Mutating a nanobody against a Nocardioides DUF1801 protein

The target, a DUF1801 domain-containing protein from Nocardioides: MARKFADVESYLASFPDDVRAVLEAVRRAVLRAVPDAEETIAYDMPTYRLDGTALVHFAGWTTFVSLYPMPVFEGALETELAAYRATRGTGRFPLDRPIPYDLIEQVVRAMAAARS

The starting binder, a 120-residue nanobody (VHH): DVQLVESGGGLVQPGGSLRLSCAASGDTDEIGNTGWYRQAPGKQRELVATITQFGKADYADSVKGRFTISRDNAKNTVYLQMNSLRPEDTAVYYCNARALGPLLEIVNYWGQGTLVTVSS

A model of the two together, with the target as the first chain:
């Protein structure tokens, strides 16, 4: 089956301007956390790999942005993440309120550190 | 899981109109694209129209200008307005949803189909 999106730029271009701006900011937060990650598309969504293995995906939906996976952490980080925890070990960040870009960066940085 | 139920099919004369509905239920939050396919007797299933979750539509050449796909996100329902119907539009029409599945795989869900017959 042909890929729906050739790259993250084409993925982002498929969204309305306001949602696209949010997703661009999420993309920047992810890349701040893992500047050396390979950015690609898998499962019709932006995907970030370290050493050939997927670390995290994100996607935009009509009412939220999702992060796949968002593992359970401990301490202050998990306290902040609890409100965003969804099923299947995912994070969901509603679009009807401010997206916590710094928190997303912290999560992705923590995921990368746990990998190493 | 996602369940899709089509309705609105029937018998219509050439030049007539029908409106098909596809109601989605279940885990509908992660559906990317919804669309209509059709299968005439003895033929392969073919794409008719698709619509993104944000309302961007695309059409097969054979139906452009005659068919309109639309969505109502509040009702989780996608519609196909079929105008200027021709005998060659006779087929079973299937709703399809391309969604993120429980294992982060792409899943295509299908409805049972609704029959459209265009004849004099």
């Amino acid at each position: 089956m042909a890929r729906k999106f050739a790259d993250v730029e084409s993925y982002l271009a498929s969204f309305p301007d306001d949602v696209r701006a949010v997703l661009e900011a999420v993309r920047r937060a992810v890349l701040r956390a893992v500047p050396d990650a390979e950015e690609t598309i898998a499962y019709d969504m932006p995907t970030y790999r370290l050493d050939g293995t997927a670390l995290v995906h994100f996607a935009g939906w009509t009412t939220f942005v999702s992060l796949y996976p968002m593992p359970v952490f401990e301490g202050a980080l998990e306290t902040e993440l609890a409100a965003y925890r969804a099923t299947r070990g995912t994070g969901r960040f509603p679009l009807d309120r401010p997206i916590p870009y710094d928190l997303i960066e912290q999560v992705v940085r923590a995921m990368a550190a746990a990998r190493s | 899981d996602v369940q899709l139920v089509e309705s609105g099919g029937g018998l219509v004369q050439p030049g007539g109109s029908l409106r098909l509905s596809c109601a989605a239920s279940g885990d509908t939050d992660e559906i990317g694209n919804t669309g209509w396919y059709r299968q005439a007797p003895g033929k392969q299933r073919e794409l008719v129209a698709t619509i993104t979750q944000f309302g961007k539509a695309d059409y097969a050449d054979s139906v452009k200008g005659r068919f309109t796909i639309s969505r109502d996100n509040a009702k989780n329902t996608v519609y196909l307005q079929m105008n200027s119907l021709r005998p060659e539009d006779t087929a079973v029409y299937y709703c399809n949803a391309r969604a993120l599945g429980p294992l982060l795989e792409i899943v295509n869900y299908w409805g049972q189909g609704t029959l459209v017959t265009v004849s004099s």

The site combined an aromatic surface (target Y43, W61, F64 and Y68), a hydrophobic patch (F15, P16 and V19) and charged residues including K4, D44, R88 and R92. The binder met it with all three CDRs. Numbering is sequential along each chain and follows no antibody scheme. Every structure and binding outcome here came from computation, and none was measured.

Trial 1. As a result of G32Y and N33D, both in CDR1, predicted affinity increased over the starting design. G32 had only grazed target K4 and W61, whereas Y32 packed against D44 and W61 and hydrogen-bonded to the Y43 backbone. At binder position 33, a hydrogen bond to target K4 became a salt bridge. Filling the space beside a glycine and pairing an acid with a lysine could each have helped. The double mutant became the parent sequence.

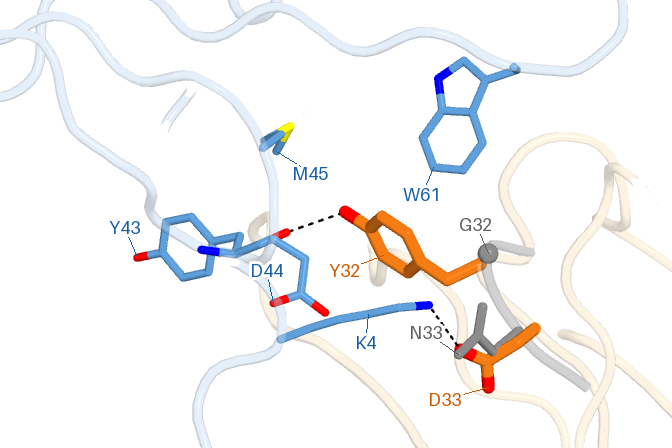
G32Y and N33D, with old side chains in gray, new ones in orange, and target K4, Y43, D44, M45 and W61 in blue. Throughout, dashed lines are the polar contacts of just the one model drawn; the text counts only contacts that most of the models share.

Trial 2. Y32F in CDR1 with L104I and I106P in CDR3: predicted to be favorable for binding. F32 gave up the hydrogen bond but stayed against target D44 and W61. I104 kept target Y68 and exchanged Y43 and H57 for R88, while P106 kept Y43 and let go of D44. The contacts alone did not explain the gain, though proline and a beta-branched residue may have stiffened CDR3. All three mutations were carried forward.

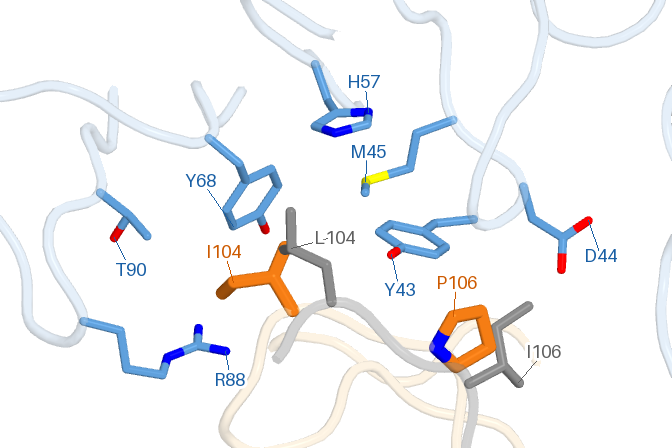
L104I and I106P near target Y43, D44, H57, Y68 and R88.

Trial 3. D29N in CDR1 and N96T in CDR3 amounted to a downgrade in predicted binding. N29 still rested on target F64, but its neutral amide lost the salt bridge to R92. Binder position 96 had no lasting contact before or after, so the missing charge was the likelier cause. The parent sequence was kept.

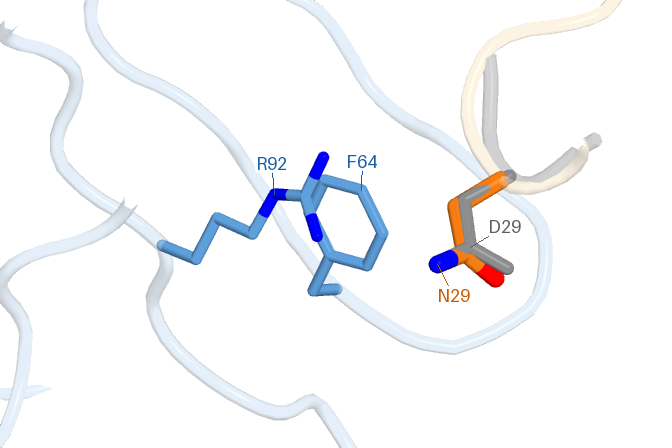
D29N beside target F64 and R92.

Trial 4. Per the model, F54M and D58S in CDR2, with R98E in CDR3, probably impaired recognition of the target. M54 retained target F15 and P16 but traded V19 and T62 for W61, and binder F32 picked up target M45. Position 58 made no stable contact in either form. Binder R98 had touched target A2 and paired with D44, whereas E98 put a negative charge beside that acid. Repulsion and poorer coverage of the hydrophobic patch were both plausible costs, and the variant was dropped.

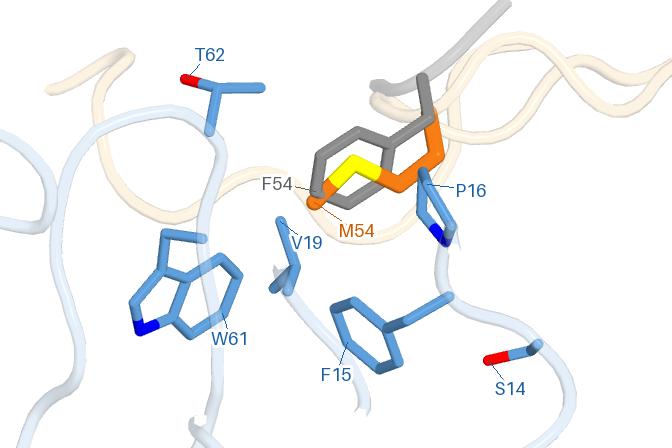
F54M among target F15, P16, V19, W61 and T62.

Trial 5. E30F and F32K in CDR1 and R98K in CDR3, when placed in the parent sequence, shifted predicted binding very unfavorably. The variant could not be positioned reliably, so its contacts were unknown. In the parent, E30 lay against target W61 and Y68, hydrogen-bonded to Y68 and formed salt bridges with R88 and R92. Phenylalanine could supply none of that polar chemistry. The lysines may also have disturbed the packing of F32 on target W61 and the pairing of R98 with target D44. None of the mutations was kept.

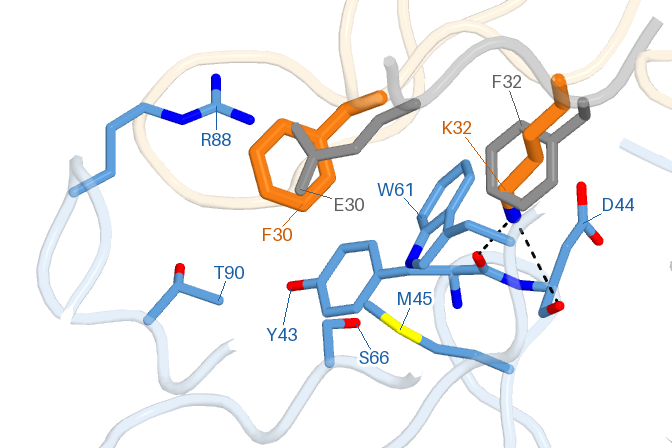
E30F and F32K with target Y43, D44, M45, W61 and R88.

Trial 6. The N96D and G101S variant, altered only in CDR3, was a stronger predicted binder than the parent sequence. N96 had lacked a consistent partner, but D96 formed a salt bridge with target R3. That arginine also gained a salt bridge to binder D33 and a hydrogen bond to framework Y37, while binder F32 reached target M45. S101 kept the backbone hydrogen bond that glycine had made to target R88. The added acid may have drawn in the target's N-terminal segment, although a contribution from serine could not be excluded. This variant became the parent sequence.

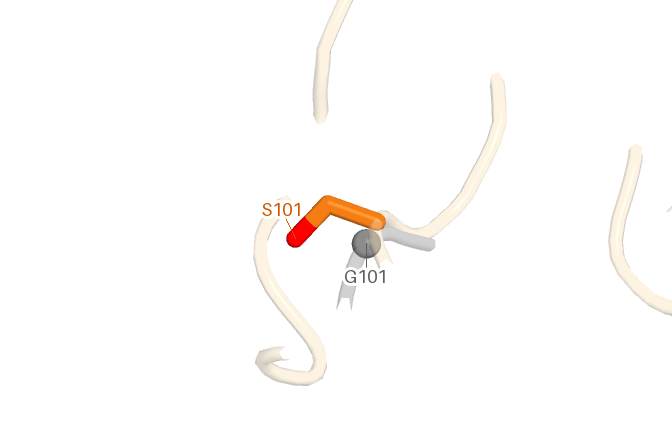
G101S, with no target residue near enough to be drawn.

Trial 7. As a result of E30L and I31V in CDR1 and F54R in CDR2, predicted affinity decreased sharply, and no dependable pose emerged. Leucine removed the carboxylate that had engaged target Y68, R88 and R92. Arginine introduced a charge where F54 had covered target F15, P16, V19, W61 and T62, a largely nonpolar surface. I31 had only brushed W61, making it the least likely culprit. The parent sequence stood.

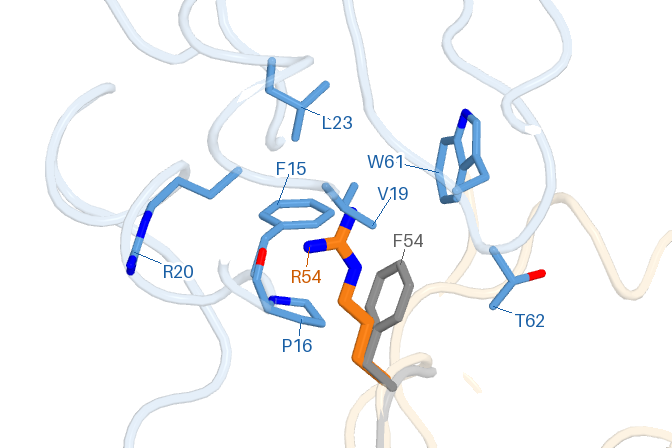
F54R, with the variant laid onto the parent's pose, near target F15, P16, V19, W61 and T62.

Trial 8. E30M in CDR1 with P102W in CDR3: unfavorable for modelled binding. M30 still touched target W61 but lost the polar bonds to Y68, R88 and R92. W102 leaned on target R88, which proline had hardly reached, while binder S101 and I104 both lost their hold on that arginine. The new packing apparently did not repay these losses, and neither mutation was kept.

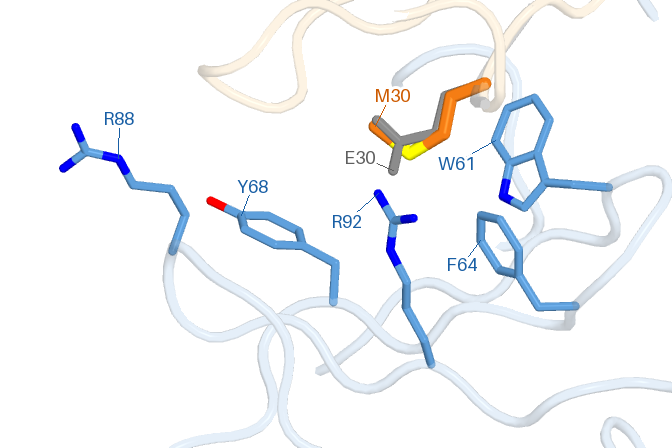
E30M near target W61, F64, Y68, R88 and R92.

Trial 9. D29A in CDR1 and D58G in CDR2 were a large downgrade to predicted binding, and left the binder's placement uncertain. D29 had rested on target F64 and paired with R92, and in this parent D58 touched target M1. Alanine could not form the salt bridge, and glycine may have loosened CDR2 as well as removing a side chain. The variant was discarded.

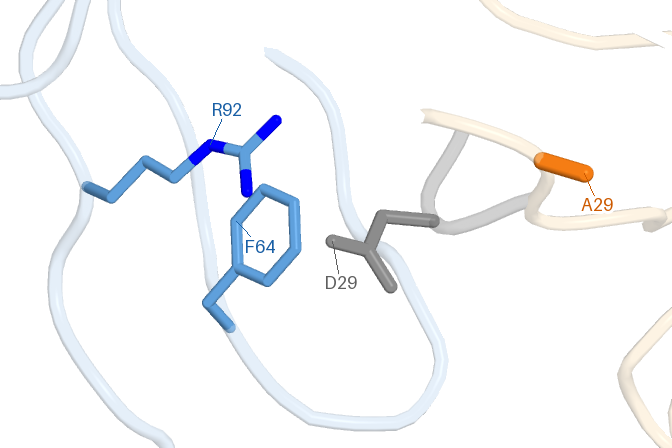
D29A, with the variant laid onto the parent's pose, beside target F64 and R92.

Trial 10. Per the model, D58E in CDR2 and I104R in CDR3 severely impaired recognition of the target, with no trustworthy pose to inspect. I104 had packed against target Y68 and R88, so an arginine there may have been repelled by R88 or been too long to fit. D58E preserved the charge near target M1 and looked milder, but it was not tested alone. The parent sequence was retained.

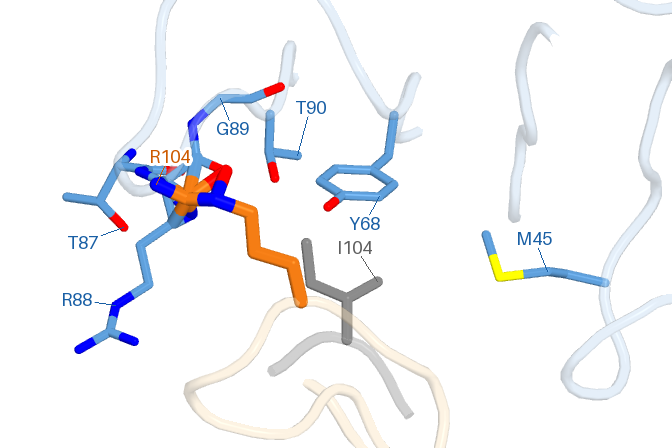
I104R among target M45, Y68, R88 and T90.

Trial 11. D96N and E105D, when placed in CDR3 of the parent sequence, shifted computed binding far in the unfavorable direction. Restoring asparagine removed the salt bridge from position 96 to target R3. Binder D33 and Y37 also lost R3, and F32 lost target M45, undoing the contacts gained in trial 6. Position 105 had no persistent contact with either acid. Together, the two trials suggested that the charge of D96 organized this part of the interface. Both mutations were dropped.

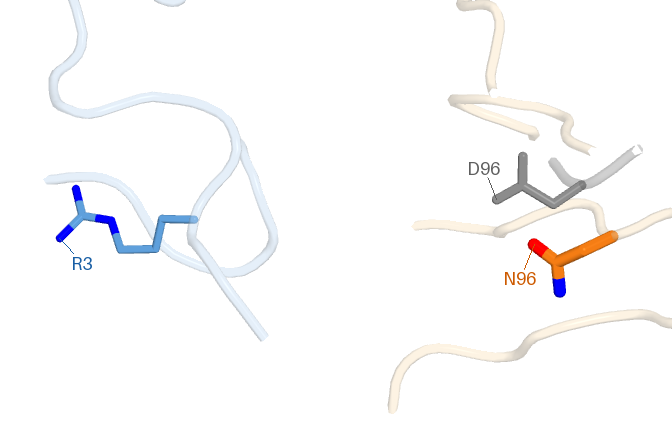
D96N beside target R3.

Trial 12. The variant with D58Q in CDR2 and I104H in CDR3 was predicted to be a much weaker binder than the parent sequence. Q58 kept target M1 and added a hydrogen bond to the A2 backbone. H104 kept target Y68, lost R88 and hydrogen-bonded to T90. These contacts did not account for so large a drop, although polar groups pay to shed water and a new hydrogen bond need not be a net gain. The parent was unchanged.

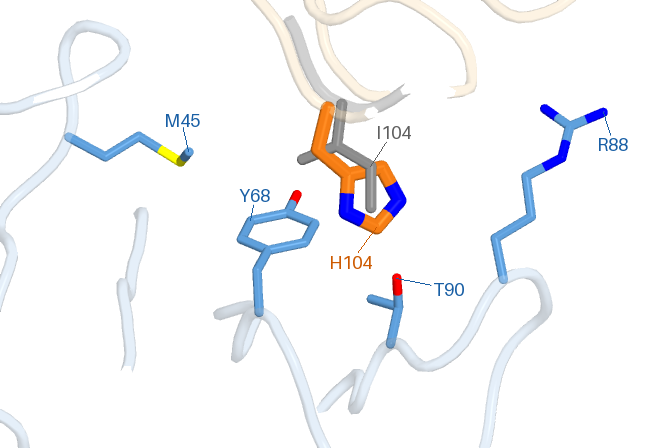
I104H with target M45, Y68, R88 and T90.

Trial 13. As a result of E30Y, I31M and D33L, all in CDR1, expected affinity fell steeply, and the complex could not be modelled with confidence. The mutations removed the acid facing target R88 and R92 and an acid paired with R3, while also replacing a residue at the fringe of target W61. Losing charge complementarity at separate parts of the site was a reasonable explanation. Nothing was carried forward.

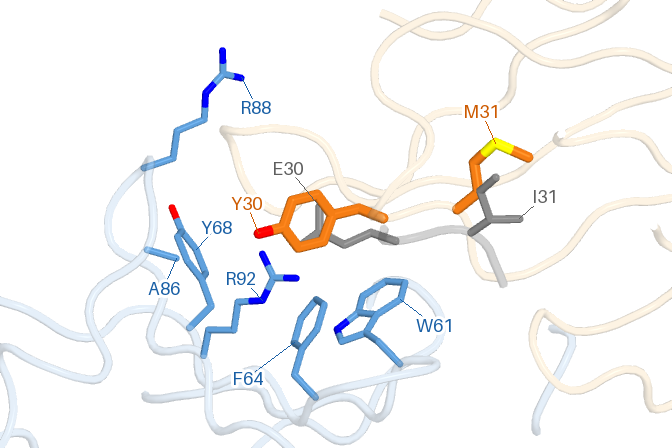
E30Y and I31M near target W61, F64, Y68, R88 and R92.

Trial 14. D29L and E30Q in CDR1 with S101T in CDR3: strongly unfavorable for predicted binding, with no reliable pose. Glutamine resembles glutamate in shape, but neither it nor leucine could replace the salt bridges to target R88 and R92. S101 had bonded to R88 through its backbone, which threonine could in principle also do. Suspicion therefore fell mainly on the neutralized acids, and the parent sequence was kept.

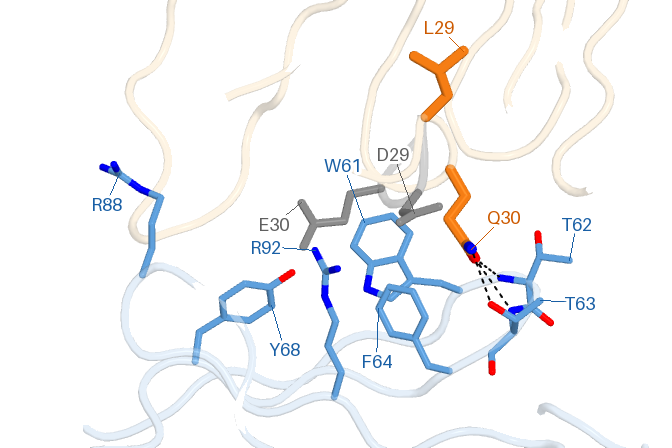
E30Q and D29L with target W61, F64, Y68, R88 and R92.

Trial 15. D33H in CDR1 and P102K in CDR3 came out as a major downgrade to modelled binding, and the binder shifted on the target. H33 left target R3, lying instead against F5 and Y11 with a backbone hydrogen bond to K4. K102 found no regular partner, where proline had skimmed target R88. Binder E30 gained hydrogen bonds to target T62 and binder L47 met K4, but E30 lost its bond to Y68 and D29 lost F64 and R92. The new pose seemed to sacrifice more valuable contacts than it gained, and the variant was dropped.

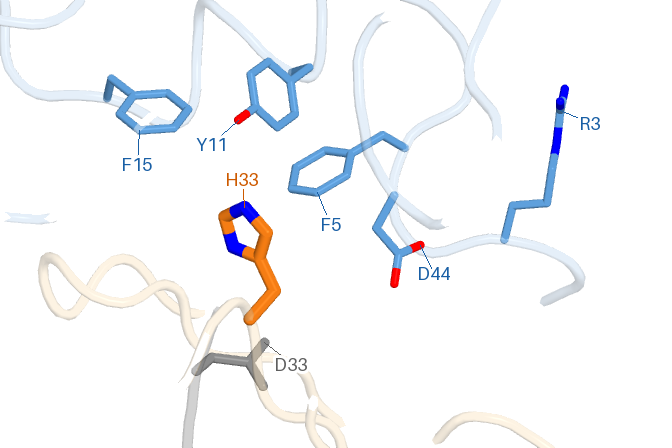
D33H among target R3, F5, Y11, F15 and D44.

Trial 16. Per the model, D29L in CDR1 and I104L in CDR3 greatly impaired recognition of the target, leaving the pose unresolved. D29 had engaged target F64 and R92, and I104 had engaged Y68 and R88. Leucine at 104 had been compatible with a defined interface in the starting design, which pointed to the lost acid as the more probable cause. The parent sequence was retained.

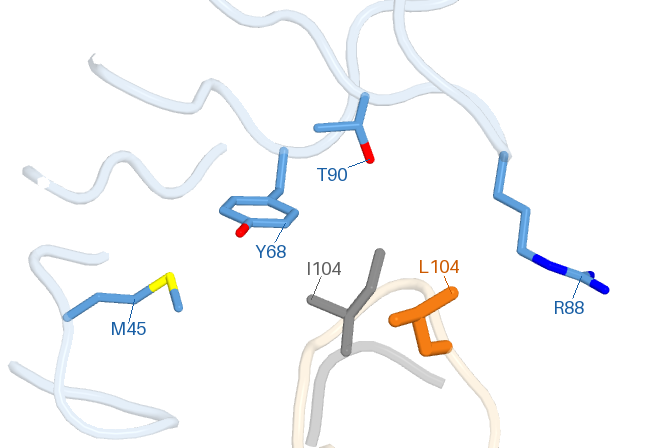
I104L near target M45, Y68, R88 and T90.

The best design overall came from trial 6: DVQLVESGGGLVQPGGSLRLSCAASGDTDEIFDTGWYRQAPGKQRELVATITQFGKADYADSVKGRFTISRDNAKNTVYLQMNSLRPEDTAVYYCDARALSPLIEPVNYWGQGTLVTVSS

It differed from the start by G32F, N33D, N96D, G101S, L104I and I106P. Its predicted binding was far better than that of the starting design, and its interface was modelled with confidence.

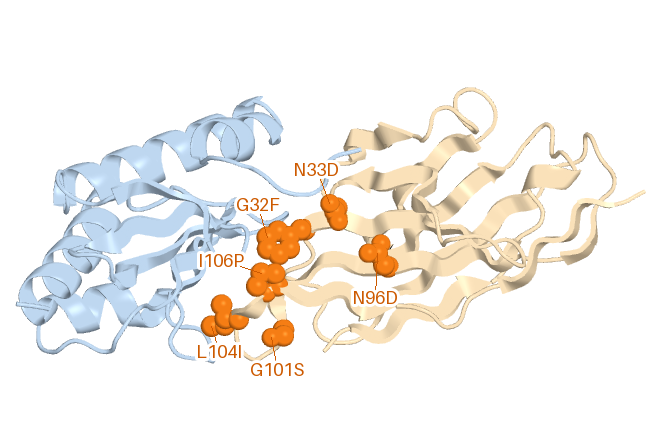
The whole final complex, with the target in pale blue, the binder in pale orange and side chains that differ from the start as orange spheres.

The predictions favored a binder that met the target's arginines with acids. Binder D29 and E30 served target R92, with E30 also holding R88 and Y68. Binder D33 and D96, helped by Y37, gathered around target R3. Binder R98 supplied the opposite charge for target D44, despite lying near R3.

Elsewhere they favored aromatic and nonpolar side chains: binder F32 against target D44, M45 and W61, F54 on the F15, P16 and V19 patch, L100 and I104 around Y68, and P106 against Y43. Binder Q53 added hydrogen bonds to the target backbone at G60 and T62, and the S101 backbone held target R88.

The clearest thing to avoid was removing an acid at binder position 29, 30, 33 or 96, since every variant that did so was predicted to bind less well. Variants with a positive charge at 32, 54 or 104, histidine at 104, an acid at 98, or a replacement for D58 or P102 were also disfavored. Because mutations always came in groups, each of these preferences remained an inference.